Scientist: The target is a bacterial transcriptional regulator with C-terminal CBS domains, possibly just one domain of it: MKITLPALKIALSTNIKRLRKEQGISQEKLALKADIDRSYMSEVERCLANPSIEALLKIGNALEVTPCELLQLGKKRS

The starting binder is a nanobody: QVQLQESGGGLVQPGGSLRLSCAASGSIREILIMGWYRQDPGKGRELVALIYFDGTTEYAGSVKGRFTISRDNAKNTVYLEMSSLKPEDTAVYYCNAVADLDDYVTEEFWGQGTQVTVSS

Predicted starting complex, target first:
């Protein structure tokens, strides 16, 4: 199976939004908790950013999941 | 509910041109990515071209230089200009959109597909 960069960016956005909904936190609160710039968090969720492993670790720690879980493909939201 | 409406497919001779269009409608906050995938019978879908809301584009190597993707953000519409068409380009072409629906929901949508046939 060949995975594209857009597919990973979509998965990341979808998983971050789902997880912060489950935790009842805003994008802004997630950025603060993860020590990530607010505008950069927005770019990540809008599939514009290509975050580093370190950024994934920070976001994952704030959401209490691993970077692997953040990049999980094929998740259905319904 | 978001819907994607494709148009522009058809039968064309090798070396010919076609223009595909896809319009998104429904309750959408922002369309982040629009693009085209294609599928031969019995195979998986392959990326043809993508365009991000900021105008950044990405093309499959097999179509680079021959296909041009563009979008009209005001109309939530993406276009694929296909030139120098080859029999290998014969496929069903699917419109794809990644949309930001609200603060917590990003979702991927697919059109029903449009047939492009390049006769040998």
């Amino acid at each position: 199976m060949k995975i594209t960069l857009p597919a990973l960016k979509i998965a990341l956005s979808t998983n971050i939004k789902r997880l912060r909904k489950e935790q009842g936190i805003s994008q802004e609160k997630l950025a603060l908790k993860a020590d990530i710039d607010r505008s950069y968090m927005s770019e990540v969720e809008r599939c514009l950013a290509n975050p580093s492993i370190e950024a994934l670790l920070k976001i994952g720690n704030a959401l209490e999941v691993t970077p692997c879980e953040l990049l999980q493909l094929g998740k259905k939201r319904s | 509910q978001v819907q994607l409406q494709e148009s522009g497919g058809g039968l064309v001779q090798p070396g010919g041109s076609l223009r595909l269009s896809c319009a998104a409608s429904g309750s959408i906050r922002e369309i982040l990515i629009m693009g085209w995938y294609r599928q031969d019978p019995g195979k998986g879908r392959e990326l043809v071209a993508l365009i991000y809301f900021d105008g950044t584009t990405e093309y499959a190597g097999s179509v680079k230089g021959r296909f041009t993707i563009s979008r009209d953000n005001a109309k939530n519409t993406v276009y694929l200009e296909m030139s120098s068409l080859k029999p290998e380009d014969t496929a069903v072409y699917y419109c794809n959109a990644v949309a930001d629906l609200d603060d917590y929901v990003t979702e991927e949508f697919w059109g029903q597909g449009t047939q492009v046939t390049v006769s040998s």

Both are numbered sequentially, without antibody numbering. What does the site look like?

Colleague: It is mostly helical. On the target, Pro6, Ile10 and Leu48 offer nonpolar surface, while Lys17, Arg20, Lys21 and Arg46 bring positive charge. The binder's CDR3 loop faces Ile10 and the stretch around Arg20, CDR1 reaches Arg46, and CDR2 meets Pro6 and Leu48. All structures and binding outcomes here are computed, not measured.

Scientist: Taking the starting binder as the template, is Asp103Thr/Tyr104Leu in CDR3 worth it?

Colleague: Probably not; binding is predicted to fall. In the template, Asp103 forms a salt bridge and a backbone hydrogen bond with target Arg20. Tyr104 lies against target Arg20 and Lys21 and hydrogen-bonds to the Ile25 backbone. The swaps remove both charge and ring, and the variant has no reliable modelled position.

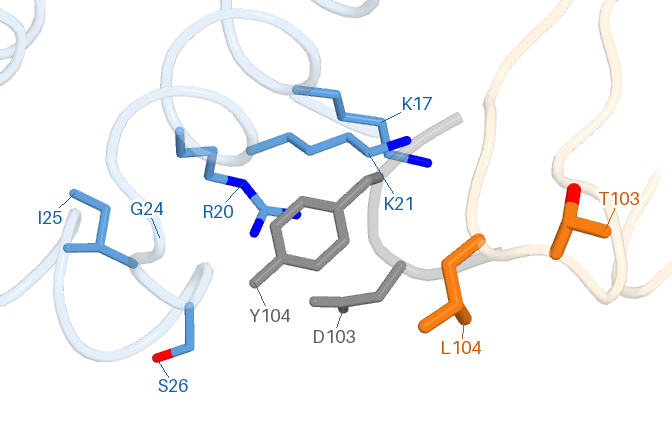
Asp103Thr/Tyr104Leu on the template's pose near target Arg20, Lys21 and Ile25, with old side chains gray, new ones orange and target residues blue. Throughout, dashed lines are the polar contacts of just the one model drawn; the text counts only contacts that most of the models share.

Scientist: How would binding shift with Val98Ala/Asp100Gly, also in CDR3?

Colleague: It would likely weaken. Val98 rests on target Ile10, and Asp100 pairs with target Lys17. Glycine cannot form that salt bridge, but the variant's placement is uncertain and either swap could be responsible.

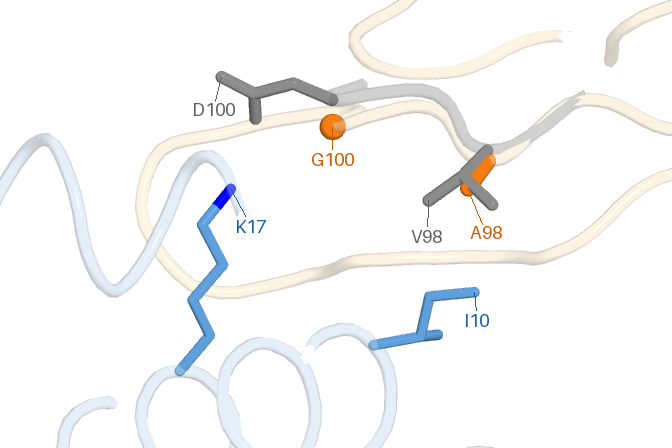
Val98Ala/Asp100Gly on the template's pose, beside target Ile10 and Lys17.

Scientist: How does Val98Gly alone change affinity?

Colleague: It is predicted to raise it greatly, and this becomes the template. Glycine only grazes target Ile10, yet binder Ile33 now reaches target Pro6, and framework Tyr37 packs against and hydrogen-bonds to target Thr4. Removing the side chain may let the surrounding surface settle closer.

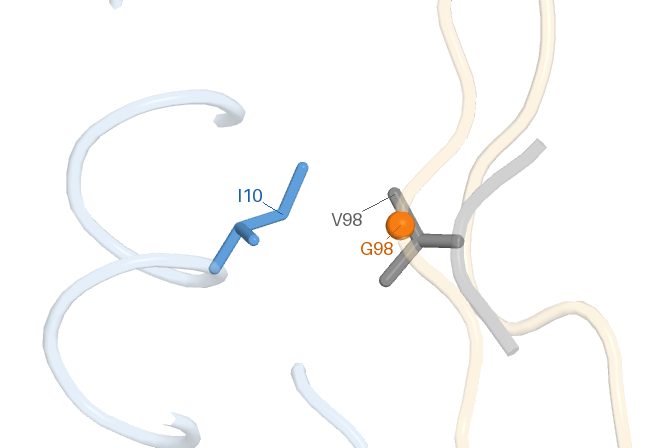
Val98Gly beside target Ile10.

Scientist: Does Gly98Val/Asp103Met outperform that template?

Colleague: No, it is predicted to do far worse, with no dependable docking. Gly98 hardly meets target Ile10, and Asp103 holds target Arg20 through a backbone hydrogen bond. Restoring valine undoes the previous gain, which could explain the drop, so methionine's effect is unclear.

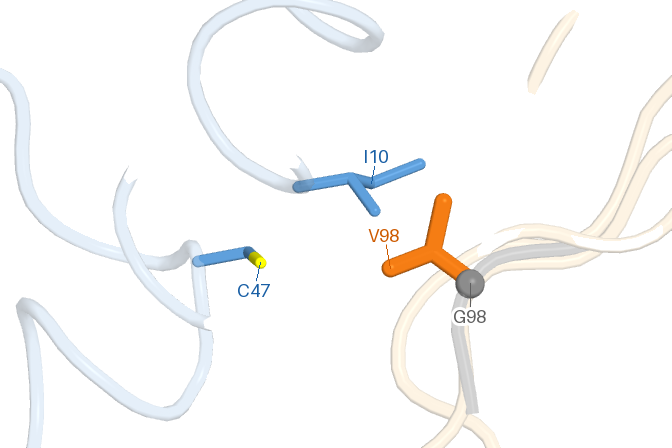
Gly98Val on the template's pose, near target Ile10 and Cys47.

Scientist: Would Gly98Ile/Glu107Gly leave binding unaffected?

Colleague: No, predicted binding drops sharply, and the variant cannot be placed with confidence. Glu107 only brushes target Thr14, so there is little contact to lose. I suspect isoleucine crowds target Ile10, though glycine at 107 could also loosen CDR3.

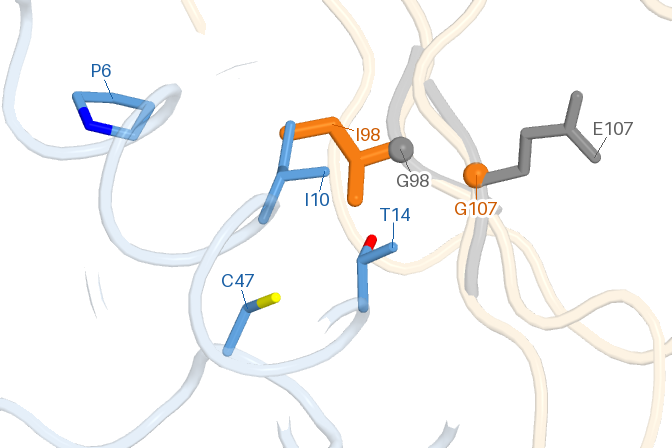
Gly98Ile/Glu107Gly on the template's pose, near target Ile10 and Thr14.

Scientist: What about Glu30Ile/Leu32Arg in CDR1? Worth it?

Colleague: Probably not; a large loss is predicted. Glu30 forms a salt bridge with target Arg46, and Leu32 sits against target Arg46 and Cys47. Removing an acid and adding a positive charge there could cause repulsion, but no trustworthy arrangement emerges to show it.

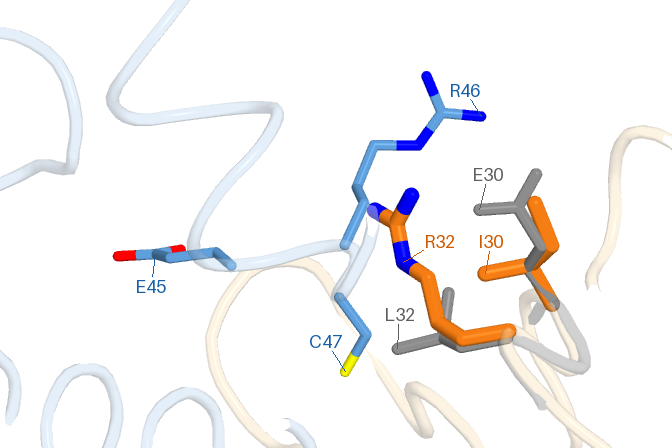
Glu30Ile/Leu32Arg on the template's pose, near target Glu45, Arg46 and Cys47.

Scientist: How would binding shift with Phe53Ile/Asp103Glu?

Colleague: It would probably strengthen, so both swaps enter the template. In CDR2, Phe53 leans on target Arg46, whereas isoleucine meets target Leu48, a natural hydrophobic partner. Glu103 keeps the backbone hydrogen bond to target Arg20 and regains the salt bridge, perhaps through its longer reach. Either swap could supply the gain.

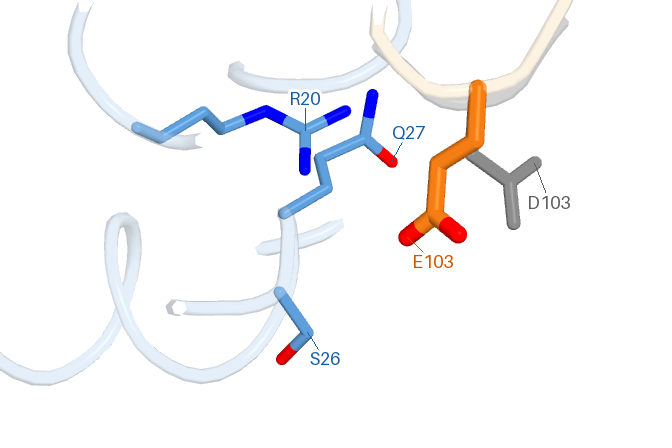
Asp103Glu near target Arg20, Ser26 and Gln27.

Scientist: What does Glu30Leu/Glu58Trp do to affinity?

Colleague: It probably lowers it a great deal. Leu30 gives up the salt bridge to target Arg46, and in CDR2, Trp58 finds no lasting contact where glutamate grazes target Pro6. Binder Leu47 gains target Thr4 and Pro6, but binder Ile33 loses target Cys47. Neither larger nonpolar surface finds a partner.

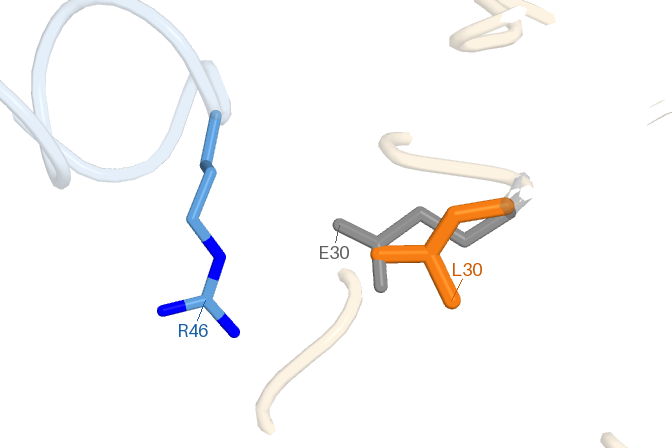
Glu30Leu beside target Arg46.

Scientist: Is it fair to say Leu50Met/Val105Thr outperforms the template?

Colleague: Yes, it is predicted to bind better and takes over as the template. Like their predecessors, Met50 in CDR2 packs against target Pro6 and Thr105 in CDR3 skims target Lys17. The gains lie elsewhere: binder Leu47 meets target Thr4 and Pro6, and binder Tyr52 meets target Lys9. Flexible methionine may ease the fit, though its effect isn't separated from threonine's.

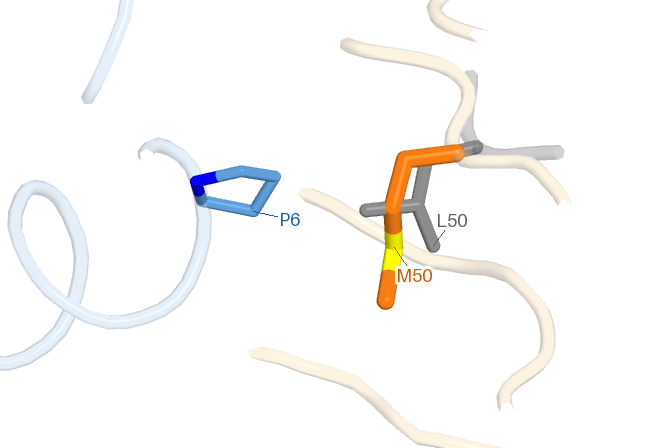
Leu50Met beside target Pro6.

Scientist: Is it true that Glu58Gln would leave binding unaffected?

Colleague: Yes, essentially no change is expected, and the template stays. Glutamine rests on target Pro6 as glutamate does, although binder Arg45 loses target Met1. The negative charge at 58 seems unnecessary, which fits a contact with uncharged proline.

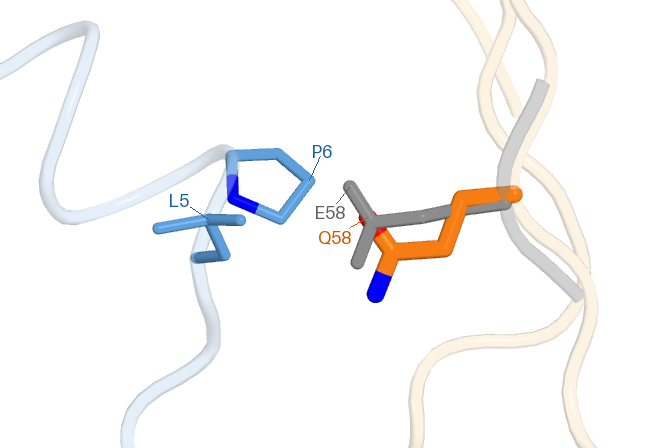
Glu58Gln near target Leu5 and Pro6.

Scientist: Is Asp100Ile/Glu107Val worth making?

Colleague: Probably not; binding is predicted to fall steeply. Ile100 replaces the salt bridge to target Lys17 with glancing contacts to Lys17 and Arg46. Val107 stays at the fringe of target Thr14, like glutamate. The lost bridge is the likelier cause, though both swaps remove negative charge facing a positive site.

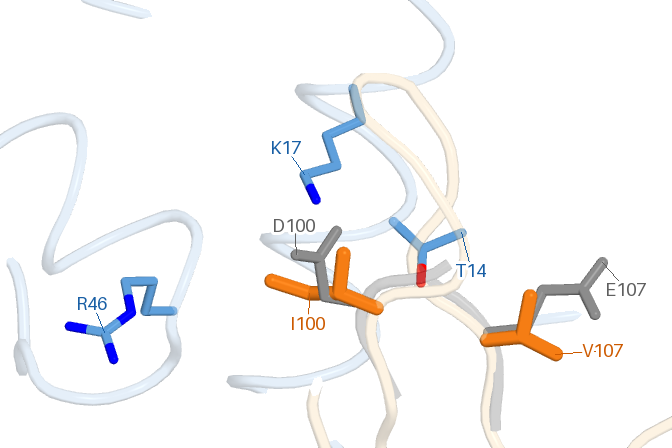
Asp100Ile/Glu107Val near target Thr14, Lys17 and Arg46.

Scientist: How would binding respond to Met50Leu/Glu103Asp?

Colleague: It would likely weaken. Both swaps restore starting residues. Asp103 loses the salt bridge and backbone bond to target Arg20, making a backbone bond to target Lys21 instead. Leu50 still meets target Pro6, but binder Leu47 loses target Thr4 and binder Tyr52 loses target Lys9. Both changes may contribute.

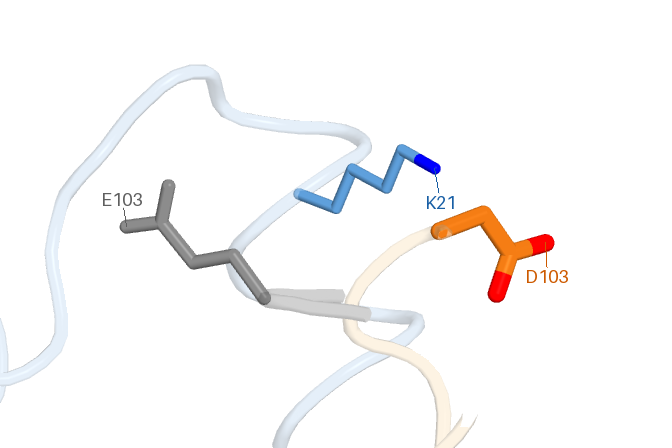
Glu103Asp near target Lys21, with the old binder laid onto the new pose.

Scientist: How does Glu30Ala/Ile53Tyr change affinity?

Colleague: It probably leaves it unchanged, so the template stands. Ala30 loses the salt bridge to target Arg46, and Tyr53 only skims target Arg46 and Leu48, where isoleucine packs against Leu48. That bridge appears dispensable, unless tyrosine compensates in a way the contacts don't show.

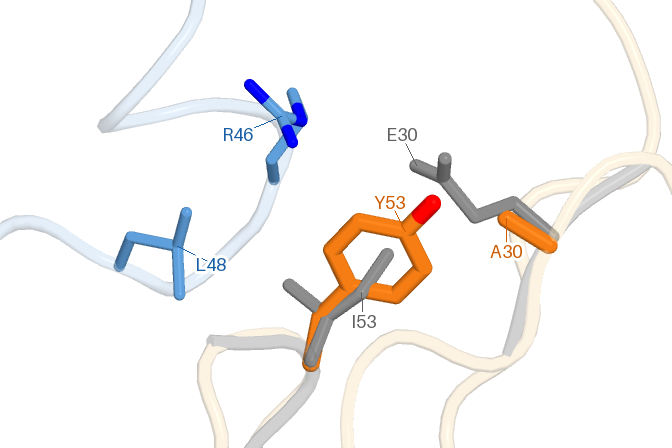
Glu30Ala/Ile53Tyr near target Arg46 and Leu48.

Scientist: Does Ile33Tyr/Glu58Met beat the template?

Colleague: No, it is predicted to underperform. In CDR1, Tyr33 keeps isoleucine's contacts with target Pro6, Ile10 and Cys47 and adds a hydrogen bond to the Pro6 backbone. Met58 stays on Pro6, and binder Thr106 gains Ile10. However, binder Leu32, Arg45 and Tyr52 lose target Cys47, Met1 and Lys9, respectively. The larger ring may displace its neighbours, though methionine could share the blame.

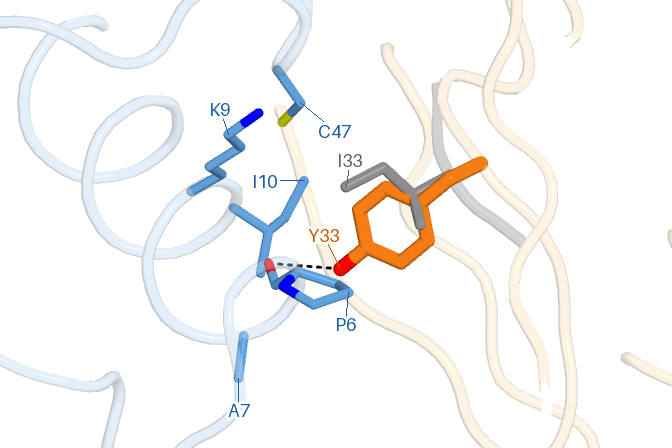
Ile33Tyr near target Pro6, Lys9, Ile10 and Cys47.

Scientist: Would Tyr104Ala leave binding as it is?

Colleague: No, a large drop is predicted. Alanine still touches target Lys21 but loses the packing on Arg20 and the hydrogen bond to the Ile25 backbone. Binder Asp102 also loses its backbone bond to target Lys17, suggesting that tyrosine steadies this stretch of CDR3.

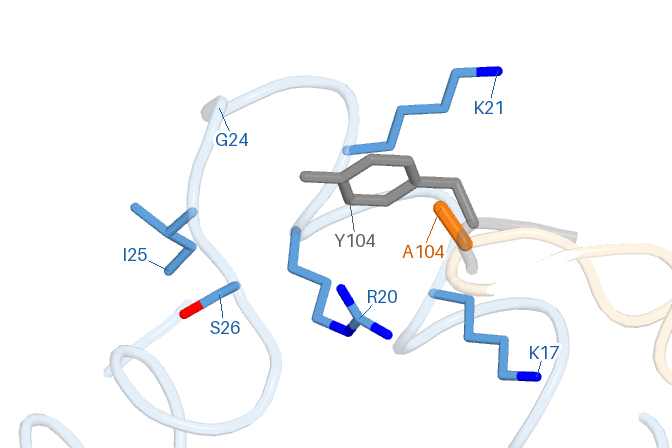
Tyr104Ala near target Lys17, Arg20, Lys21 and Ile25.

Scientist: And Tyr104Gln, is that worth it?

Colleague: Probably not; binding is predicted to fall, though less than with alanine. Glutamine likewise keeps only target Lys21, and binder Asp102 again loses target Lys17. A polar side chain seems insufficient. Tyrosine offers both a flat ring for the long arginine and lysine side chains and a hydroxyl for hydrogen bonding.

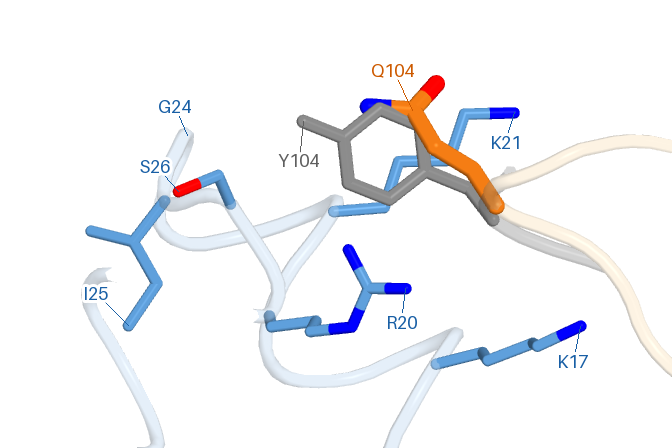
Tyr104Gln near target Lys17, Arg20, Lys21 and Ile25.

Scientist: Which way would Glu30Gln/Asp102Pro shift binding?

Colleague: It would likely weaken. Gln30 loses the salt bridge to target Arg46, and Pro102 loses the backbone bond to target Lys17. Binder Glu103 moves its backbone bond from target Arg20 to Lys21, which binder Thr105 now touches too. Since an earlier variant tolerates losing Glu30, I suspect rigid proline reshapes CDR3.

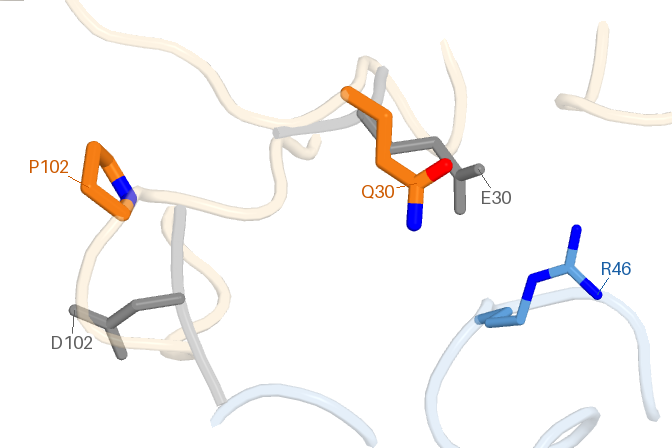
Glu30Gln/Asp102Pro, with target Arg46 shown.

Scientist: What does Gly98Asp do to affinity?

Colleague: It probably lowers it greatly. Aspartate presses against target Ile10, which glycine only grazes, and forms a salt bridge with target Arg77. But binder Leu32 leaves target Arg46 and Cys47 for Ile10, and binder Tyr52 picks up target Pro6. A charged side chain at this nonpolar spot seems to force a poorer fit despite the new bridge.

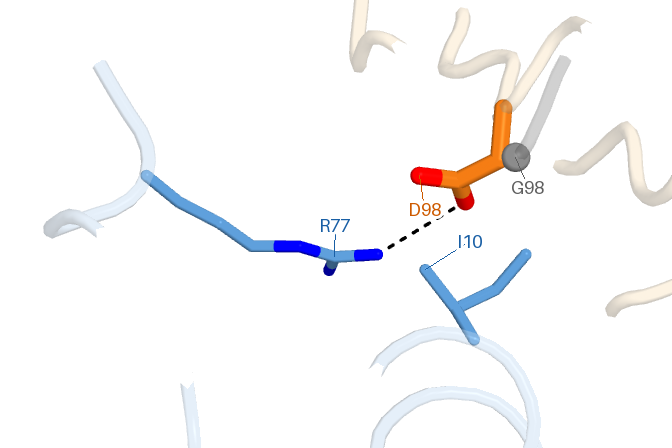
Gly98Asp near target Ile10 and Arg77.

Scientist: Does Arg29Phe/Met50Leu outperform the template?

Colleague: No, it is predicted to be much weaker. In CDR1, Phe29 removes a positive charge close to target Lys17 but makes no stable contact. Leu50 stays on target Pro6. Binder Tyr52 trades target Lys9 for Leu48, and binder Leu47 loses target Thr4. The Lys9 and Thr4 losses echo the earlier Met50Leu variant, though the contacts don't explain the size of this drop.

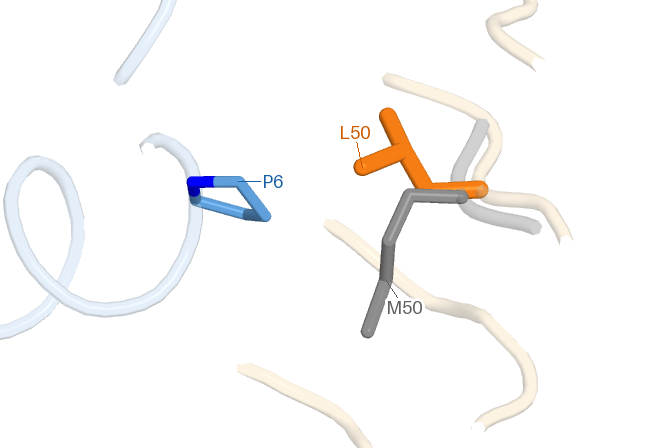
Met50Leu beside target Pro6.

Scientist: Which design comes out best overall?

Colleague: The current template, carrying Leu50Met/Phe53Ile/Val98Gly/Asp103Glu/Val105Thr. It is predicted to bind far better than the start, with a confidently modelled interface: QVQLQESGGGLVQPGGSLRLSCAASGSIREILIMGWYRQDPGKGRELVAMIYIDGTTEYAGSVKGRFTISRDNAKNTVYLEMSSLKPEDTAVYYCNAGADLDEYTTEEFWGQGTQVTVSS

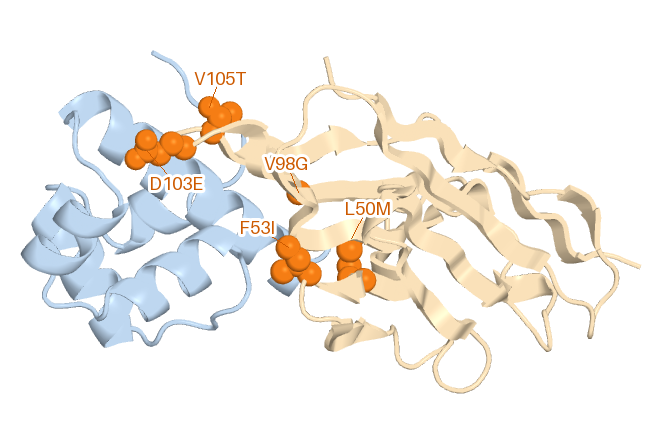
The whole final complex, with the target pale blue, the binder pale orange and side chains that differ from the start as orange spheres.

Scientist: So what does this target want from a binder?

Colleague: The predictions most clearly favor glycine at binder position 98, opposite target Ile10, and tyrosine at 104, against target Arg20 and Lys21. Single swaps support both. With less certainty, since the evidence comes from pairs, they favor acidic side chains toward the target's positive patch: Asp100 for Lys17 and Glu103 for Arg20. Around target Pro6, Ile10 and Cys47, they favor medium-sized nonpolar residues, namely Leu32, Ile33 and Met50, with framework Tyr37 and Leu47 covering target Thr4.

Binder positions 30, 53 and 58 look more forgiving, though not every replacement is tolerated. The predictions argue against bulk or charge at 98 and against losing the ring at 104. More tentatively, they disfavor stripping acids from CDR3, proline at 102, arginine at 32, and large aromatics at 33 or 58. A new hydrogen bond or salt bridge may not pay if the neighbouring contacts are lost.